# Mutating a minibinder against a Cuscuta S-protein homolog

This site on an S-protein homolog from Cuscuta sect. Cleistogrammica posed a problem of mixed chemistry. Its strands placed hydrophobic side chains among small polar ones, its loops offered backbone hydrogen bonds, and a nearby stretch mixed aromatic and basic residues. A helical, 74-residue minibinder had to complement all three.

Target sequence: MVSNVWHAILILAAIAIPSFAQTPTVTFTNRIVPDTPQPPDVKVSCLAAGGLSSPASFDLLPGRTEWFQPETMDAVYQCSVVWGRFFVAVKGFDGARDGRHAAVSWVLDKRGISVSYDRENWELVKQWHTKYALRMGFFSP

Starting binder sequence: MKKEIVKELLKEVFGYSEENAKGVDKMTDEQVLSLFYIMVNYRLENPEKFSEKAEKLFEELFKEYEEIMAKEEQ

The predicted pose of the binder on its target:
């Protein structure tokens, strides 16, 4: 009876040690150019499904980035973004969609809100809405 | 917007504790409106998750929103 059992024990112990998982970093960056009479300031508010944390909000001045990390890998965060008379709402984080990436990056500009997982390839997700179009979305069967 | 209705919706739809819902009391009117837009989007995507109580609360809040918007158009 010789040493092979000890090699197996050491391998299993080494595998168990790096078990920590980190959720992706979620960022919002304000790229609205301050060249109009409308203030370029943006307000972001995110709400975690299931009530694990209080509602969070932050202001984004032009060129600024703010960030958070979701509490769990299966979390869903509903976010609204308000720019004066304009707004959009997106799932700022959805663990099923985003969980395999190290980061989820959102950018706000005059078109609306765009997402990237690598900060090189961007997809416009939603265009800005005005407050006056809101009720039309409720006529879904 | 009535913060009491917003807090009740957070508890009823999003499962917030009473303690977590109290965070609404410290919010500005703009921040409360941002929560309303989150709730609107959530209702559009998840209508089946709104109980009869949640629907009544949401309709009351939506009516208040429409009154506010109508006054701003004048």
């Amino acid at each position: 009876m010789v040493s092979n059992v000890w090699h197996a024990i050491l391998i299993l112990a080494a595998i168990a040690i790096p078990s920590f998982a980190q959720t992706p970093t979620v960022t919002f960056t304000n790229r609205i150019v301050p060249d109009t009479p409308q203030p370029p300031d943006v307000k972001v508010s995110c709400l975690a499904a299931g009530g694990l944390s209080s509602p969070a909000s932050f202001d984004l001045l032009p060129g600024r980035t703010e960030w958070f990390q979701p509490e769990t890998m299966d979390a869903v965060y509903q976010c609204s973004v308000v720019w004066g008379r304009f707004f959009v709402a997106v799932k700022g984080f959805d663990g099923a969609r985003d969980g395999r990436h190290a980061a989820v990056s959102w950018v706000l500009d005059k078109r609306g809100i765009s997402v990237s997982y690598d900060r090189e390839n961007w997809e416009l997700v939603k265009q800005w809405h005005t407050k006056y179009a809101l009720r039309m979305g409720f006529f879904s069967p | 917007m009535k913060k009491e209705i917003v807090k009740e919706l957070l508890k009823e739809v999003f499962g917030y504790s009473e303690e977590n819902a109290k965070g609404v009391d410290k919010m500005t009117d703009e921040q409360v409106l941002s929560l309303f837009y989150i709730m609107v989007n959530y209702r559009l995507e998840n209508p089946e998750k709104f109980s009869e109580k949640a629907e009544k609360l949401f309709e009351e809040l939506f009516k208040e929103y429409e009154e506010i918007m109508a006054k701003e158009e004048q």

All structures and effects on binding came from computational prediction, not measurement. Each mutant was compared with the reference, the best design up to that point.

## 1. Ile38Thr

Ile38Thr, in binder helix 3, was predicted to weaken binding. Isoleucine had rested against target strand residues Ser45, Cys46, Leu47, Gln78, Cys79 and Ser80. Threonine hydrogen-bonded to Ser80 but lost Ser45 and Cys46, suggesting that polar bonds did not repay the missing packing.

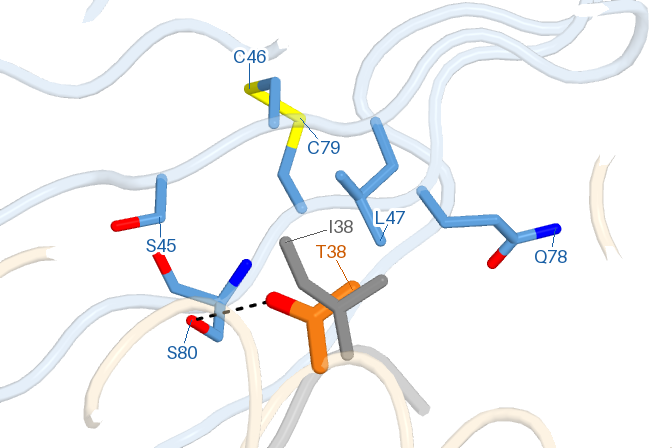
Ile38Thr beside target Ser45, Leu47 and Ser80, with the old side chain gray, the new one orange and target residues blue. Only one of the repeated predictions is pictured each time, with dashes for its possible hydrogen bonds; the text goes by what most predictions agree on, which may be fewer bonds.

## 2. Ile38His

Predicted affinity was far lower with Ile38His. The mutant could not be placed reliably, so its contacts were unknown. A flat, polar ring may have fitted poorly where isoleucine had nestled against the strands.

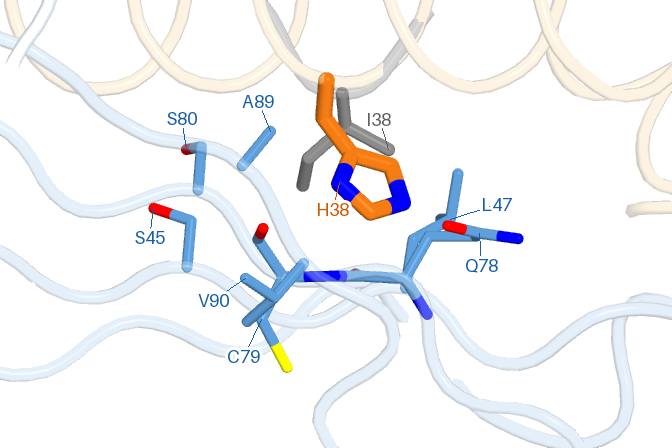
Ile38His laid onto the earlier pose, near target Leu47, Gln78 and Ala89.

## 3. Ile38Ala

Ile38Ala was predicted to be strongly deleterious. Again no dependable binding arrangement emerged. A lone methyl group was probably too small to cover the target surface around Leu47 and Cys79.

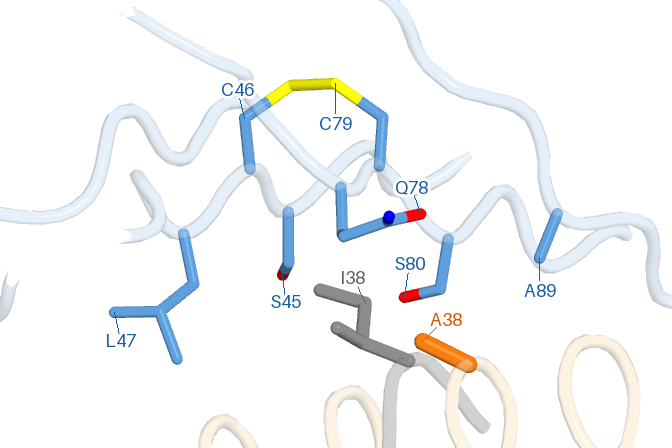
Ile38Ala with target Cys46, Leu47, Cys79 and Ser80.

## 4. Tyr65His

Tyr65His, in binder helix 4, was predicted to strengthen binding greatly. Histidine kept tyrosine's packing against target Leu134 but gave up its hydrogen bond to the Lys131 backbone. Elsewhere, binder Asn20 gained a backbone hydrogen bond with target Ser54, while a few packing contacts lapsed. The smaller ring may have let the binder settle better, though the contacts did not explain so large a gain. This mutant became the reference.

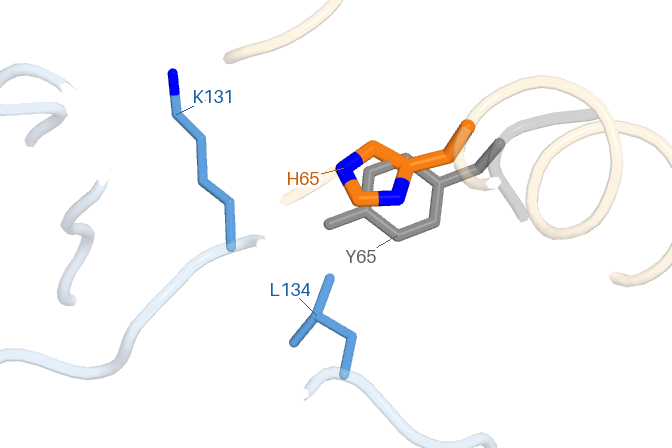
Tyr65His next to target Lys131 and Leu134.

## 5. Tyr37Ile

With Tyr37Ile, in binder helix 3, predicted affinity fell sharply. Tyrosine had spanned target Val82, Phe87, Lys131 and Leu134. Isoleucine kept the first two and touched Ser80, but seemed too short to bridge to the others. The binder shifted, and its Phe14 lost a distant anchor: packing on target Leu47 and backbone hydrogen bonds with Gly50 and Gly51.

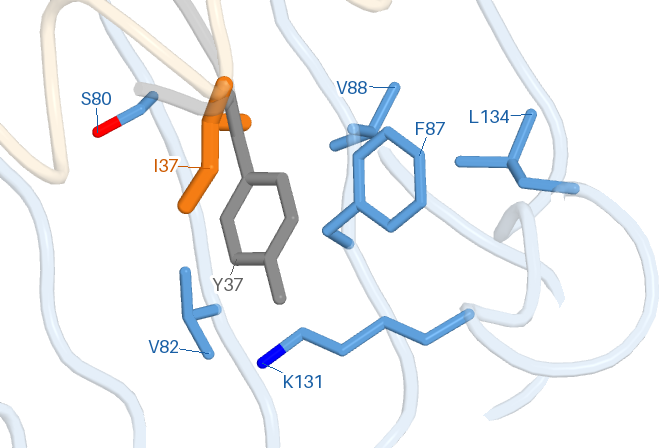
Tyr37Ile among target Val82, Phe87, Lys131 and Leu134.

## 6. Gly23Val

Gly23Val, in binder helix 2, was predicted to weaken binding severely. Glycine had only grazed target Ser54, and valine merely brushed Gly51 and Leu52. The binder moved and its Phe14 anchor came away, perhaps because a branched side chain left too little room for the target loop.

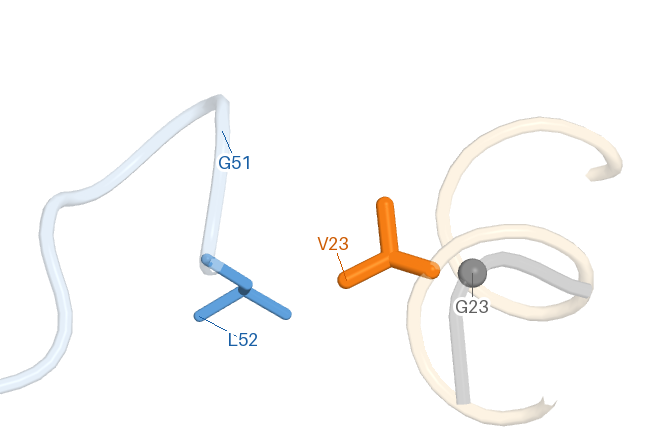
Gly23Val near target Gly51 and Leu52, with the old binder laid onto the new pose.

## 7. Phe14Gln

Phe14Gln, in binder helix 1, was predicted to be deleterious. Glutamine held no consistent contact, losing both the packing on target Leu47 and the backbone bonds to Gly50 and Gly51. Binder Tyr16 also lost part of its hold on that loop. The hydrophobic ring probably helped position the backbone for bonding.

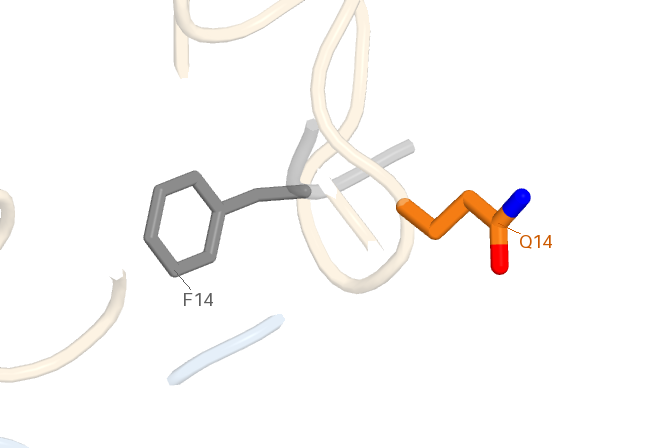
Phe14Gln, with the old binder laid onto the new pose and no target residue close enough to draw.

## 8. Met69Trp

Predicted affinity dropped steeply with Met69Trp, in binder helix 4. Tryptophan retained methionine's contacts with target Lys131 and Tyr132 and added Arg135, but the binder shifted and lost its Phe14 anchor. The rigid indole may have been accommodated only at the expense of the wider fit.

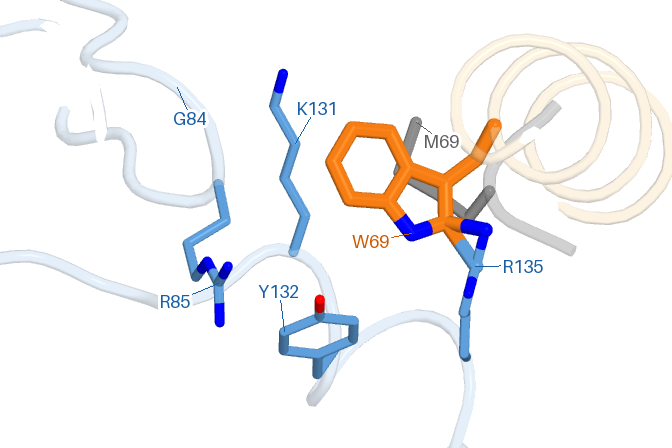
Met69Trp beside target Lys131, Tyr132 and Arg135.

## 9. Ile38Asn

Ile38Asn was predicted to weaken binding greatly. Asparagine hydrogen-bonded to the backbone of target Ser45 and Gln78 and still touched Leu47, Cys79 and Ser80. However, it lost Cys46, and binder Asn41 lost its bond to target Lys126. Burying an amide probably cost more than the new bonds returned.

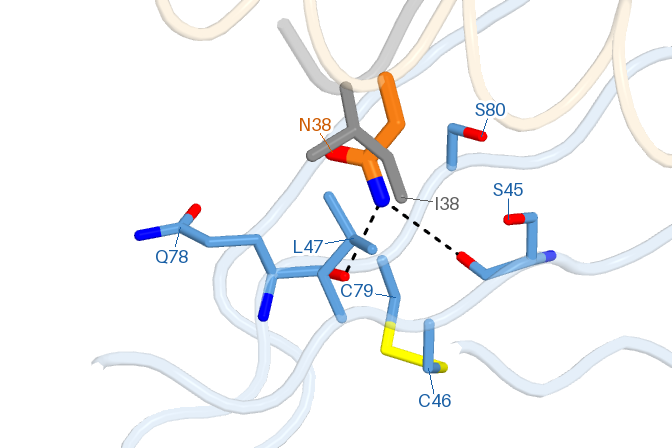
Ile38Asn among target Ser45, Leu47, Gln78 and Ser80.

## 10. Arg43Met

A strongly deleterious effect was predicted for Arg43Met, in binder helix 3. Both side chains lay against target Phe138, yet the mutant changed position and its Phe14 anchor detached. Arginine's charge or reach may have mattered, but the local contacts did not show how.

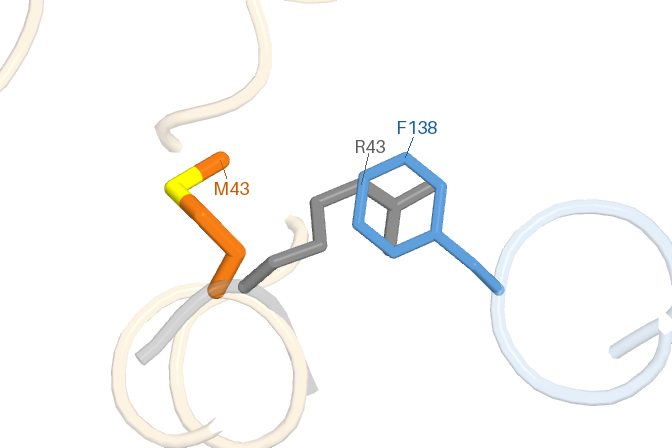
Arg43Met near target Phe138, with the old binder laid onto the new pose.

## 11. Ile38Val

Ile38Val lowered predicted affinity. Valine kept all of isoleucine's target partners except Cys46. Binder Ser34 gained hydrogen bonds to target Ser45 and Ser80, while the bond from binder Asn41 to target Lys126 disappeared. Valine and threonine, both beta-branched like isoleucine, were the least damaging replacements, suggesting that shape mattered alongside hydrophobic volume.

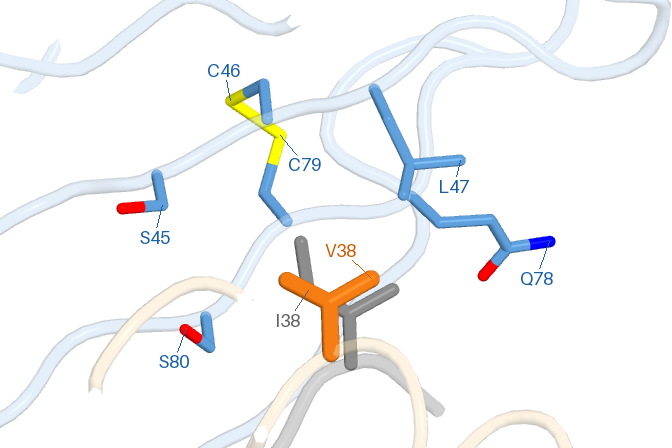
Ile38Val with target Ser45, Cys46, Leu47 and Ser80.

## 12. His65Leu

His65Leu was predicted to weaken binding markedly. Despite its hydrophobicity, leucine did not maintain histidine's contact with target Leu134, and the binder shifted, releasing its Phe14 anchor. Since tyrosine and histidine had both reached Leu134, the position appeared to suit a flat ring, preferably a compact one.

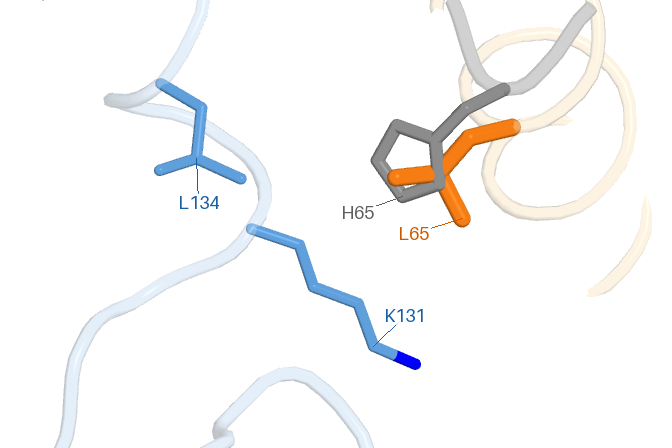
His65Leu near target Lys131 and Leu134.

## 13. Tyr16Glu

Predicted affinity was much lower for Tyr16Glu, in the loop after binder helix 1. Tyrosine had packed against target Leu47, Gly51, Ser54 and Pro55 and hydrogen-bonded to the backbone of Ala48 and Ser53. Glutamate sustained none of this, and the Phe14 anchor was lost as the binder moved. A carboxylate probably suited this uncharged surface poorly.

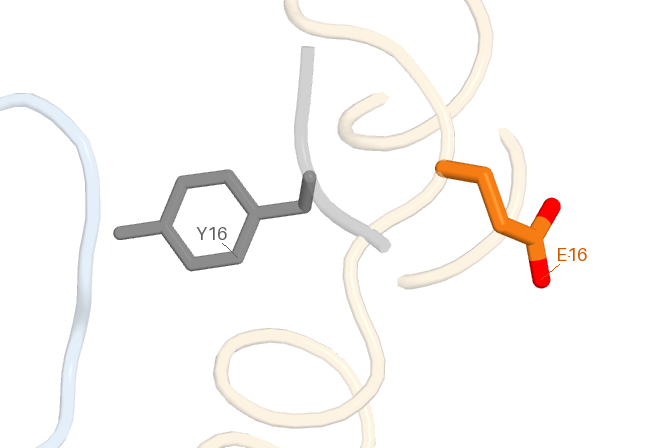
Tyr16Glu, with the old binder laid onto the new pose and no target residue within drawing range.

## 14. Glu59Asp

Glu59Asp, in binder helix 4, was predicted to be deleterious. Glutamate had leaned on target Phe139, whereas aspartate found no lasting partner. The binder moved and again lost its Phe14 anchor. As the charge was unchanged, shorter reach or aspartate's lower helix propensity was the likelier cause.

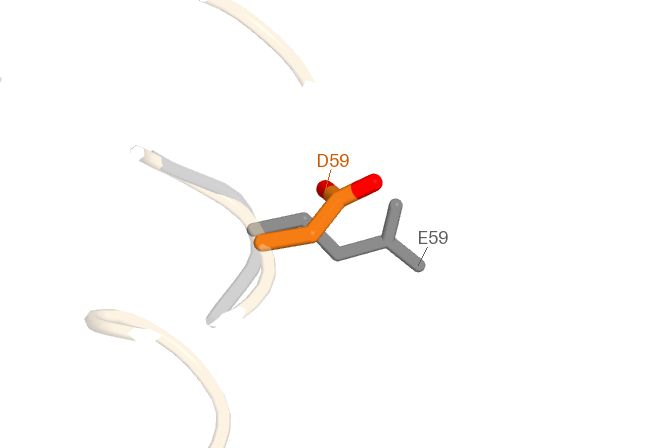
Glu59Asp, with the old binder laid onto the new pose and no target residue near enough to show.

## 15. Asn20Glu

Asn20Glu, in binder helix 2, was predicted to weaken binding substantially. Asparagine had hydrogen-bonded to the target's Gly51 backbone, packed on Ser53 and bonded through its own backbone to Ser54. Glutamate only skimmed Leu52. Being longer and unable to donate a side-chain hydrogen bond, it probably could not match the loop.

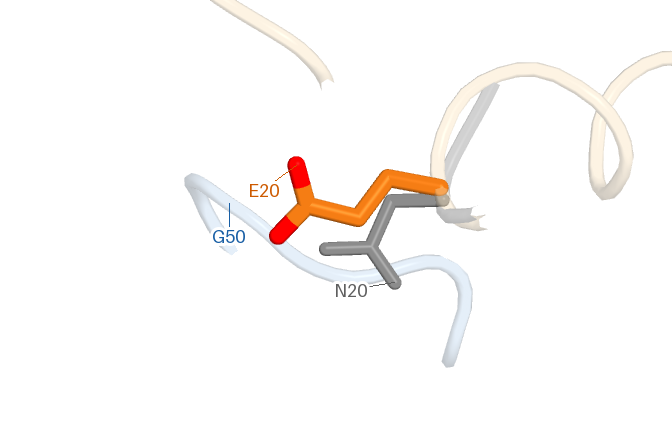
Asn20Glu near target Gly50, with the old binder laid onto the new pose.

## 16. Met69Pro

Met69Pro brought a large fall in predicted affinity. Proline lost methionine's packing on target Lys131 and Tyr132 and may have distorted helix 4. The binder shifted, losing its Phe14 anchor and bringing its Glu30 near the like-charged target Asp59. Together with tryptophan, this suggested a preference for a flexible, helix-friendly side chain.

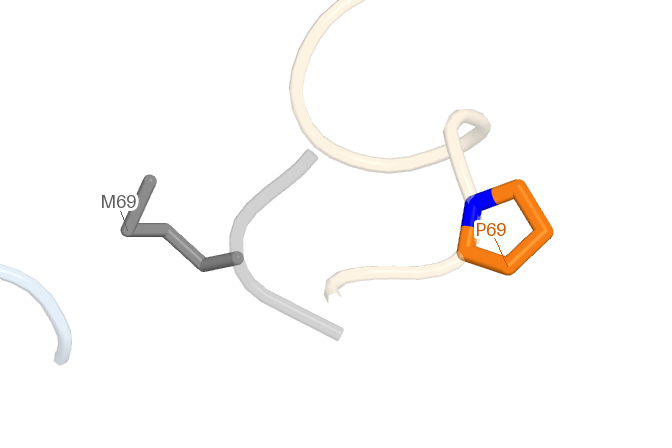
Met69Pro, with the old binder laid onto the new pose and no target residue close enough to appear.

## 17. Leu35Ile

Leu35Ile, in binder helix 3, was predicted to be beneficial. Leucine had touched target Pro55, whereas isoleucine packed against Leu47. Binder Arg43 gained a hydrogen bond to the target's Ser140 backbone and contact with Pro141, and binder Leu44 reached target Phe139. A few contacts with target Gly51, Ser53 and Ser54 lapsed. The altered branching may have seated helix 3 better along the target's C-terminal tail. This mutant became the reference.

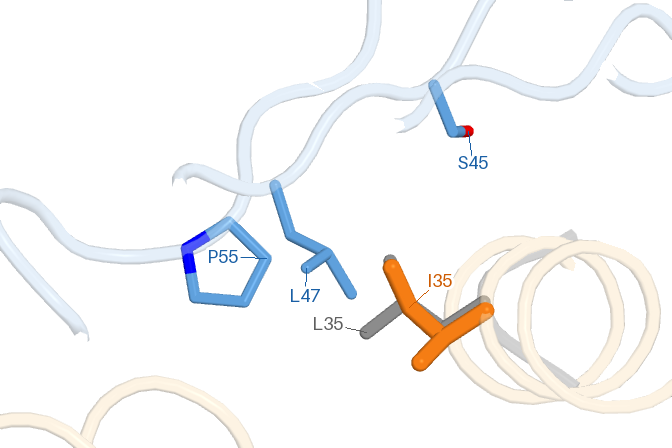
Leu35Ile with target Ser45, Leu47 and Pro55.

## The final design

The best design carried Tyr65His and Leu35Ile. Its interface was modelled with confidence, and its predicted affinity was far higher than that of the starting binder.

Final binder sequence: MKKEIVKELLKEVFGYSEENAKGVDKMTDEQVLSIFYIMVNYRLENPEKFSEKAEKLFEELFKEHEEIMAKEEQ

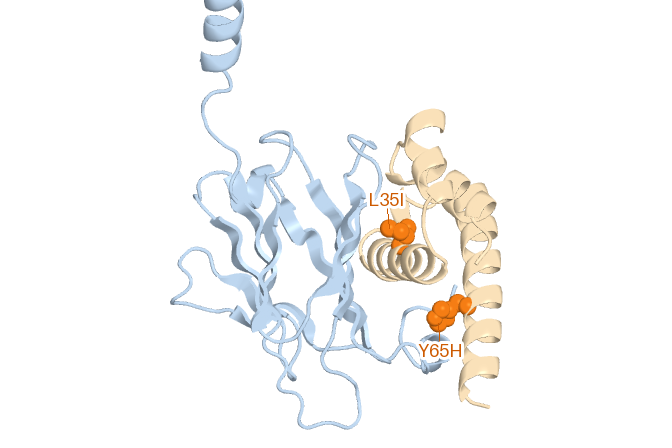
The final complex, with the target pale blue, the binder pale orange and the side chains that differ from the start as orange spheres.

## What the predictions favored

On the target's strands, the predictions favored branched hydrophobic residues: binder Ile38 across Cys46, Leu47 and Gln78 to Ser80, and binder Ile35 on Leu47. Binder Tyr37 supplied a long aromatic bridge from target Val82 and Phe87 to Lys131.

The target's loop around Gly50 was best met by aromatic binder residues Phe14 and Tyr16, a short amide at Asn20 and no side chain at Gly23. At the other end, the predictions favored a compact ring at binder His65 against target Leu134 and flexible Met69 against target Lys131 and Tyr132. Long side chains at binder Arg43 and Glu59 reached the target's tail.

The predictions disfavored smaller or polar residues at binder position 38, even with added hydrogen bonds, as well as carboxylates at 16 and 20, and tryptophan or proline at 69. Many deleterious mutations also detached binder Phe14 from a distance, so a local contact appeared worthwhile only when the binder stayed seated across the whole site.